Q: The target is a helix-turn-helix transcriptional regulator from Paenibacillus, possibly just one domain, and the binder is a nanobody.

Target: MNNNDDKGYTGVRIKEARELKRLAQEQVAVLVDTSVRHYQRIEAGQDIPNVILALEICRVLEIDPRDVEEWQDSSKRPRRRRSLE

Starting design: EVQLVESGGGLVQPGGSLRLSCAASGYTFSIRAMGWYRQAPGKGREFVAAISRSGRTAYADSVKGRFTISRDNSKNTVYLQMNSLRAEDTAVYYCAALDLVGGLGGYWGQGTQVTVSS

How does it sit?

A: All structures and binding outcomes here are computed, not measured. Numbering runs sequentially along each chain, not by an antibody scheme. The binder's CDR2 meets a target loop, where Ser52 and Ser54 hydrogen-bond to the target's Asp33 and Arg56 forms a salt bridge with it. On the neighbouring target helix, Leu31 lies against the binder's Ala33 and Leu98, Gln27 against its Phe47, and Glu26 pairs with its Lys64. This design is the first template.

Q: How does the first round, p.Arg53Gly, p.Ser54Ile and p.Gly102Val, fare against the template?

A: It is predicted to fare worse, with no reliable placement. Isoleucine lacks the hydroxyl that Ser54 offers the target's Asp33, which may matter, though three substitutions share the result.

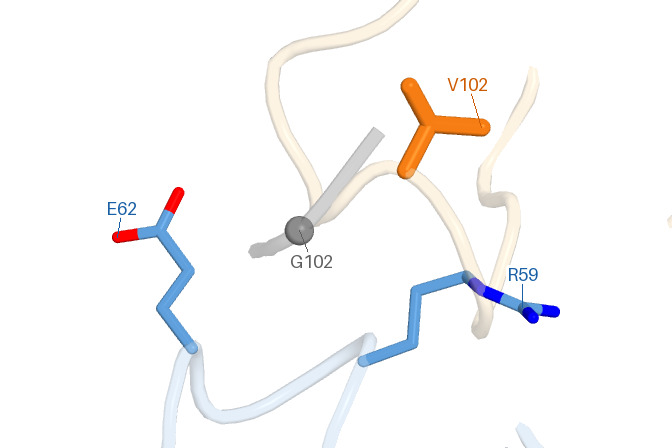
The p.Gly102Val site near the target's Arg59 and Glu62, with the old side chain gray, the new orange and target residues blue. Throughout, dashed lines are the polar contacts of just the one model drawn; the description keeps to bonds found in a majority of the models.

Q: Do p.Ile51Leu, p.Ser52Ile and p.Arg56Asn make a weaker binder?

A: Yes, a weaker one is predicted, and its position is uncertain. Together they remove a hydrogen bond and a salt bridge to the target's Asp33, plausibly leaving that carboxylate short of partners.

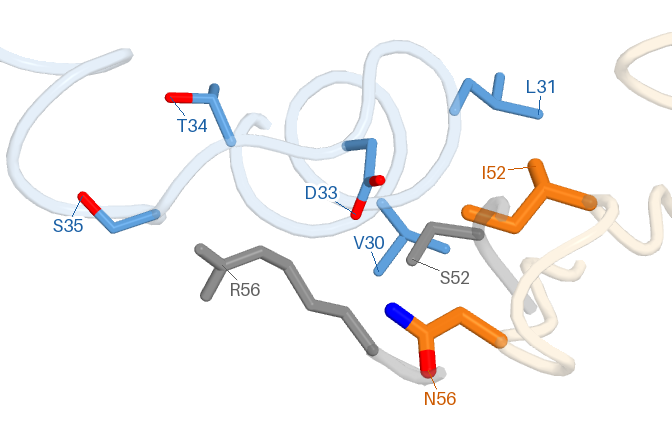
The p.Ser52Ile and p.Arg56Asn sites beside the target's Val30, Asp33 and Thr34.

Q: Do p.Leu98Ile, p.Leu100Pro and p.Gly103Ala in CDR3 raise, lower or preserve binding?

A: They raise predicted binding greatly, and this becomes the template. Residue 98 moves from the target's Leu31 to its Glu56 and Val60. Where Leu100 has no lasting contact, Pro100 rests against the target's Ile52, Leu55 and Glu56, with a backbone hydrogen bond to its Arg59. Ala103 only grazes that arginine, and the binder's Arg56 loses its salt bridge. Proline and alanine may stiffen the loop usefully, but no substitution can be credited alone.

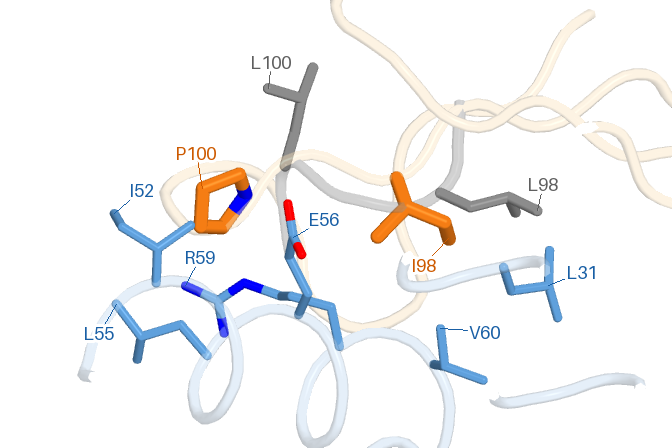
The p.Leu100Pro and p.Leu98Ile sites among the target's Leu31, Ile52, Leu55, Glu56, Arg59 and Val60.

Q: How does p.Ala33Phe in CDR1 compare?

A: It fares far worse in the prediction. The alanine's methyl sits against the target's Leu31, whereas the variant finds no dependable pose. The ring probably needs more room than this spot offers.

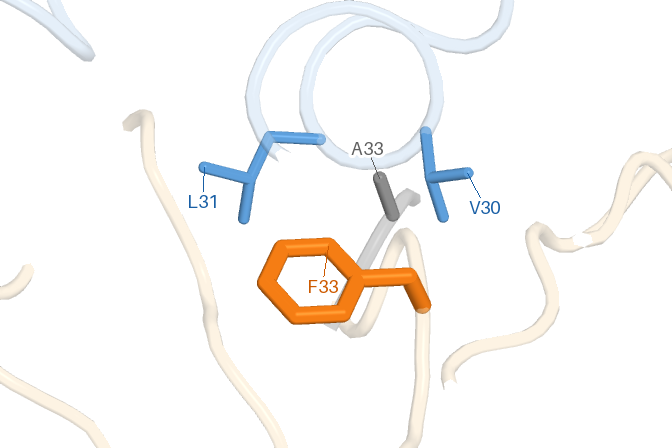
The p.Ala33Phe site with the target's Val30 and Leu31.

Q: Does p.Ser52Tyr weaken binding?

A: Yes, the expected binding is far weaker, with no trustworthy arrangement. Ser52 nestles against the target's Val30 while hydrogen-bonding to its Asp33. Tyrosine keeps a hydroxyl, but likely holds it too far out on too bulky a ring.

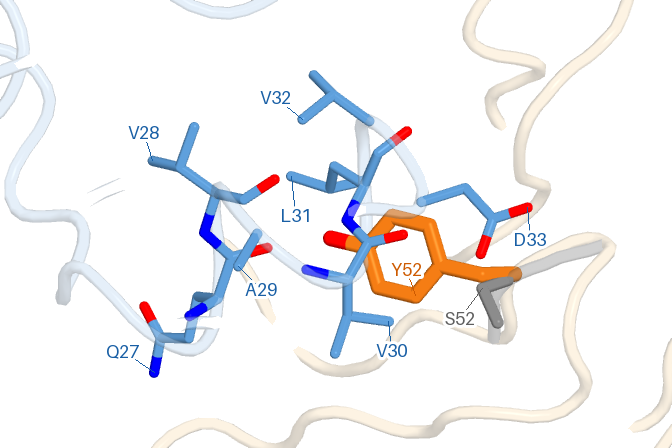
The p.Ser52Tyr site beside the target stretch from Gln27 to Asp33.

Q: What does p.Gly102Ala do to binding?

A: It roughly preserves predicted binding, so the template stays. Both residues hydrogen-bond to the target's Arg59 through the backbone, which needs no particular side chain.

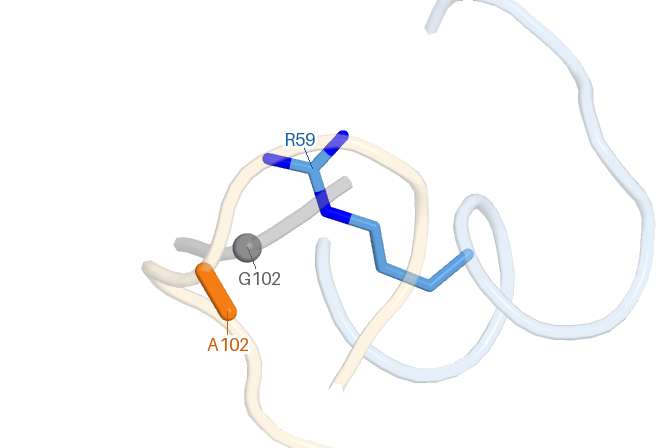
The p.Gly102Ala site and the target's Arg59.

Q: How does p.Ile98Pro fare?

A: About equally, as modelled, and it is not kept. Proline gives up the isoleucine's packing on the target's Glu56 and Val60, and the binder's Pro100 and Gly102 each lose a contact. The contacts do not explain why this costs so little.

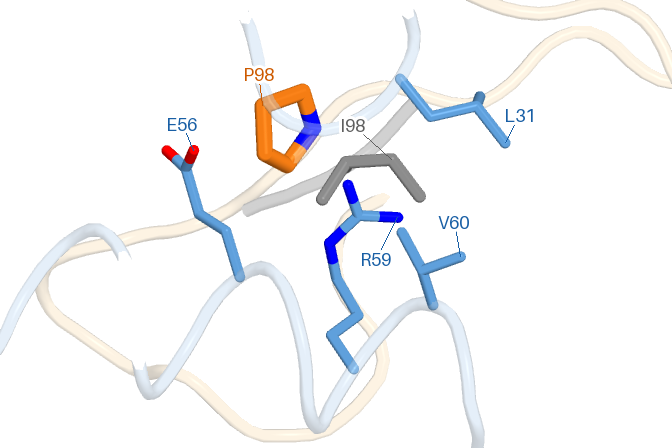
The p.Ile98Pro site near the target's Glu56, Arg59 and Val60.

Q: Is the binder weaker with p.Ile98Leu, p.Asp99Ala and p.Gly102Leu?

A: It is predicted to be about equivalent, leaving the template unchanged. Leu98 keeps the target's Glu56 and trades its Val60 for Val32. Residue 99 stays marginal, and Leu102 loses the backbone bond to the target's Arg59, suggesting that bond is dispensable.

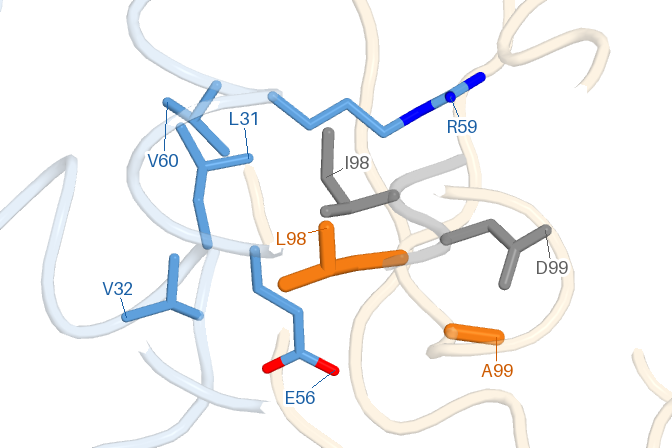
The p.Ile98Leu and p.Asp99Ala sites with the target's Val32, Glu56, Arg59 and Val60.

Q: Does p.Leu104Phe raise, lower or preserve binding?

A: It preserves computed binding and is not adopted. Leucine skims the target's Ile63 and phenylalanine its Arg59, so neither seems to bury much surface.

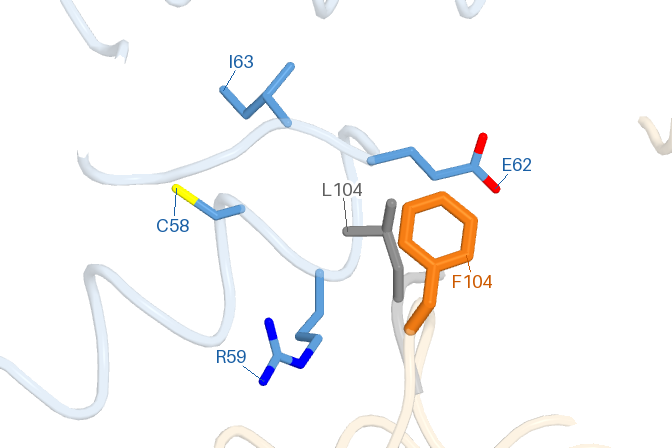
The p.Leu104Phe site near the target's Arg59 and Ile63.

Q: How do p.Ala33Ile, p.Ile98Leu and p.Gly102Ser fare together?

A: Far worse by prediction, with no reliable docking. Leu98 is tolerated in an earlier round, as are other residues at 102, so suspicion falls on Ile33 crowding the target's Leu31, though it is not tested alone.

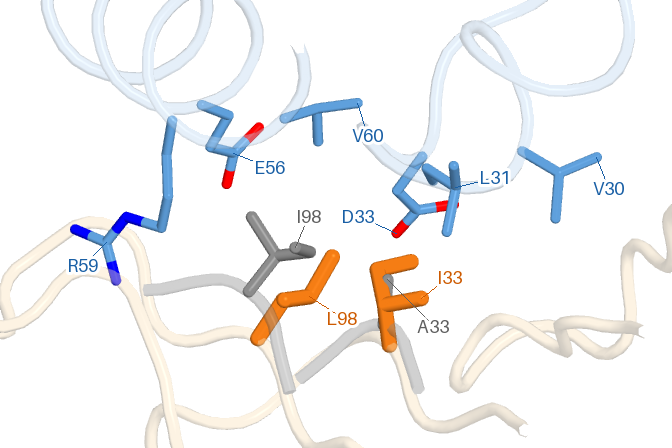
The p.Ile98Leu and p.Ala33Ile sites with the target's Val30, Leu31, Glu56 and Val60.

Q: Does p.Val101Ile make a weaker binder?

A: No, an equivalent one is expected, and valine stays. Both side chains just brush the target's Arg59, so the extra carbon apparently finds nothing to fill.

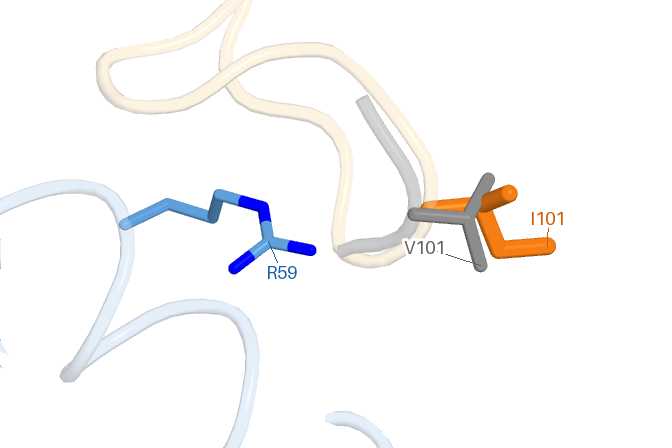
The p.Val101Ile site and the target's Arg59.

Q: What happens to binding with p.Ser52Pro, p.Arg53Lys and p.Pro100Asp?

A: Predicted binding falls sharply, and the pose becomes unreliable. Proline cannot supply Ser52's hydrogen bond to the target's Asp33, and lysine may not reproduce Arg53's salt bridge there. Asp100 brings negative charge toward the target's Leu55 and Glu56. Any of these could contribute.

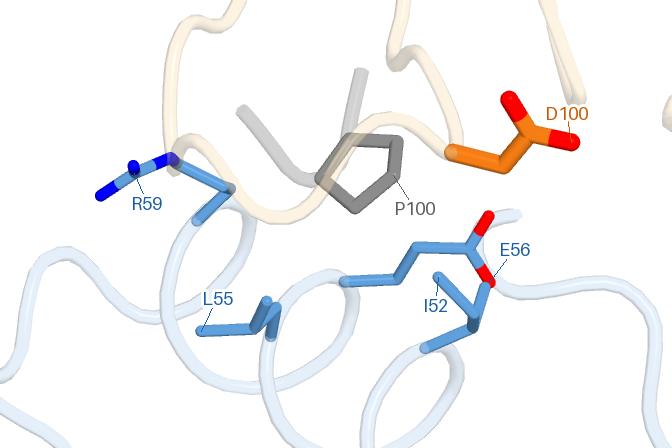
The p.Pro100Asp site facing the target's Ile52, Leu55, Glu56 and Arg59.

Q: How does p.Arg56Tyr fare?

A: It is predicted to fare better and becomes the template. Arginine touches the target's Val30 and hydrogen-bonds to its Thr34 backbone; tyrosine instead lies along its Asp33, Thr34 and Ser35, where a flat ring may fit well.

The pose also shifts. The binder's Ser54 gains a backbone bond to the target's Asp33, Lys64 regains its salt bridge to Glu26, and Val101 settles against Arg59. The target's Leu31 parts from the binder's Ala33 and Phe47 but now meets its Ile98.

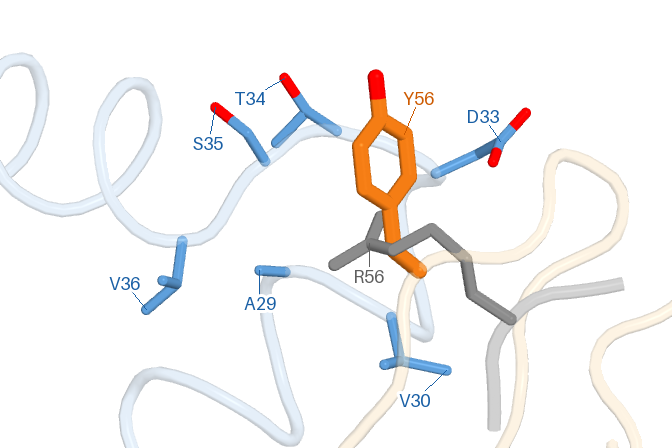
The p.Arg56Tyr site along the target's Val30, Asp33, Thr34 and Ser35.

Q: Do p.Ala33Ile, p.Gly102Ser and p.Ala103Leu weaken binding?

A: Yes, modelled binding is weaker. Ile33 reaches the target's Val30 and Leu31, but the binder's Ile98 loses its hold on that leucine, so one contact may displace another. Ser102 makes no consistent contact, and Leu103 merely grazes the target's Arg59.

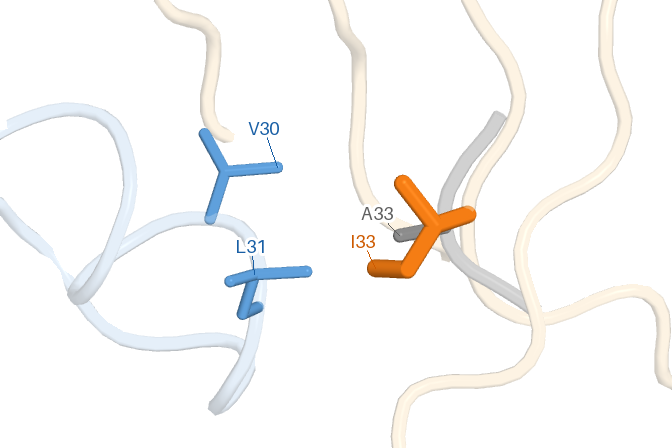
The p.Ala33Ile site against the target's Val30 and Leu31.

Q: Does p.Gly102Ser alone raise, lower or preserve binding?

A: It preserves predicted binding, and glycine stays. Neither residue steadily engages the target, which points to the substitutions at 33 or 103 for the previous round's decline.

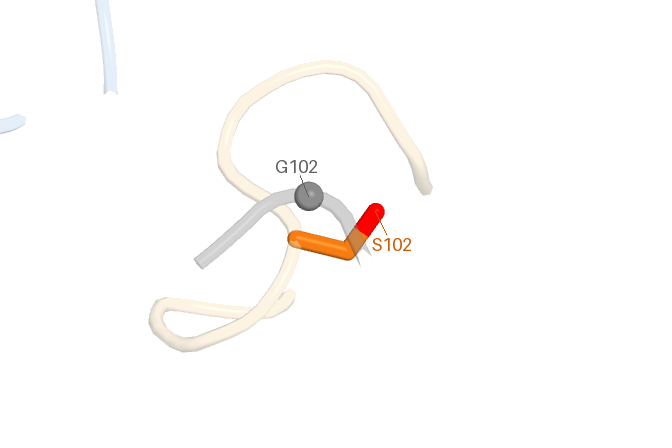
The p.Gly102Ser site, with no target residue close enough to draw.

Q: How do p.Tyr56His, p.Thr57His and p.Pro100Asn fare?

A: Worse, according to the prediction. His56 covers the same three target residues as tyrosine, and residue 57 stays peripheral. Pro100 makes only glancing contact in this pose; Asn100 gains a backbone bond to the target's Arg59, but the binder's Val101 slips off that residue. A smaller ring or a looser CDR3 could be responsible.

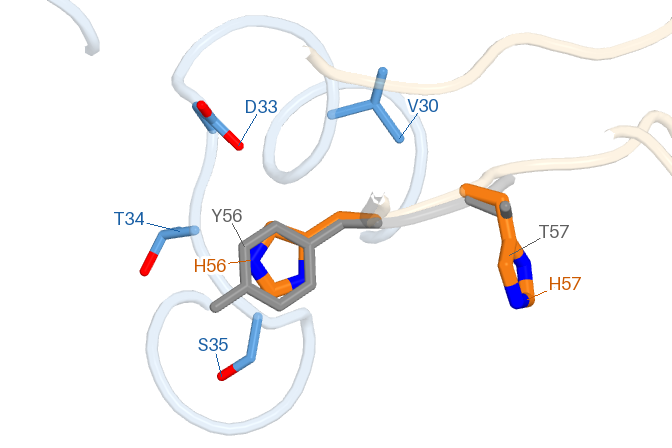
The p.Tyr56His and p.Thr57His sites near the target's Val30, Asp33, Thr34 and Ser35.

Q: Which design is best overall?

A: The one carrying p.Arg56Tyr, p.Leu98Ile, p.Leu100Pro and p.Gly103Ala. It is predicted to bind far better than the starting design, with moderate confidence in the interface.

Final design: EVQLVESGGGLVQPGGSLRLSCAASGYTFSIRAMGWYRQAPGKGREFVAAISRSGYTAYADSVKGRFTISRDNSKNTVYLQMNSLRAEDTAVYYCAAIDPVGALGGYWGQGTQVTVSS

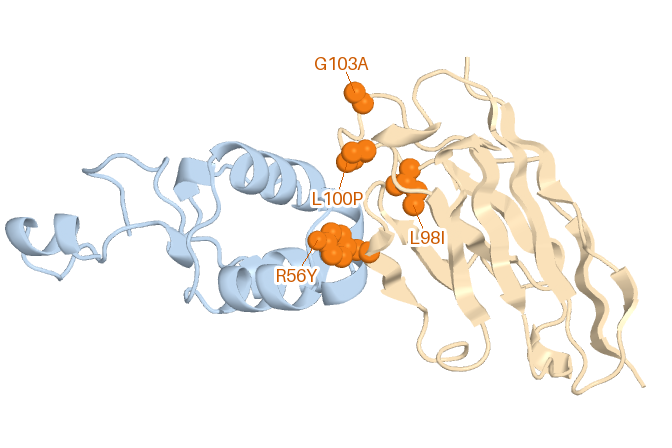
The whole final complex, with the target pale blue, the binder pale orange and the substituted side chains as orange spheres.

Q: What does this target want from a binder?

A: The predictions favor surrounding the target's Asp33 with polar CDR2 partners: small hydroxyls at 52 and 54 and a salt bridge from Arg53, with Tyr56 lying along the target loop. On the adjacent target helix, Glu26 takes the binder's Lys64 and Tyr59 backbone, while Gln27 supports its Phe47 and Ala58.

In CDR3, they favor Ile98, Pro100 and Ala103 as a set, with aliphatic side chains at 98 and 101 meeting the target's Leu31 and Arg59. Binder positions 98, 99, 101, 102 and 104 accept some variation without gain. The predictions disfavor bulk at binder position 33, and every variant that replaces Ser52 or Pro100 fares worse, though most of those carry other substitutions too.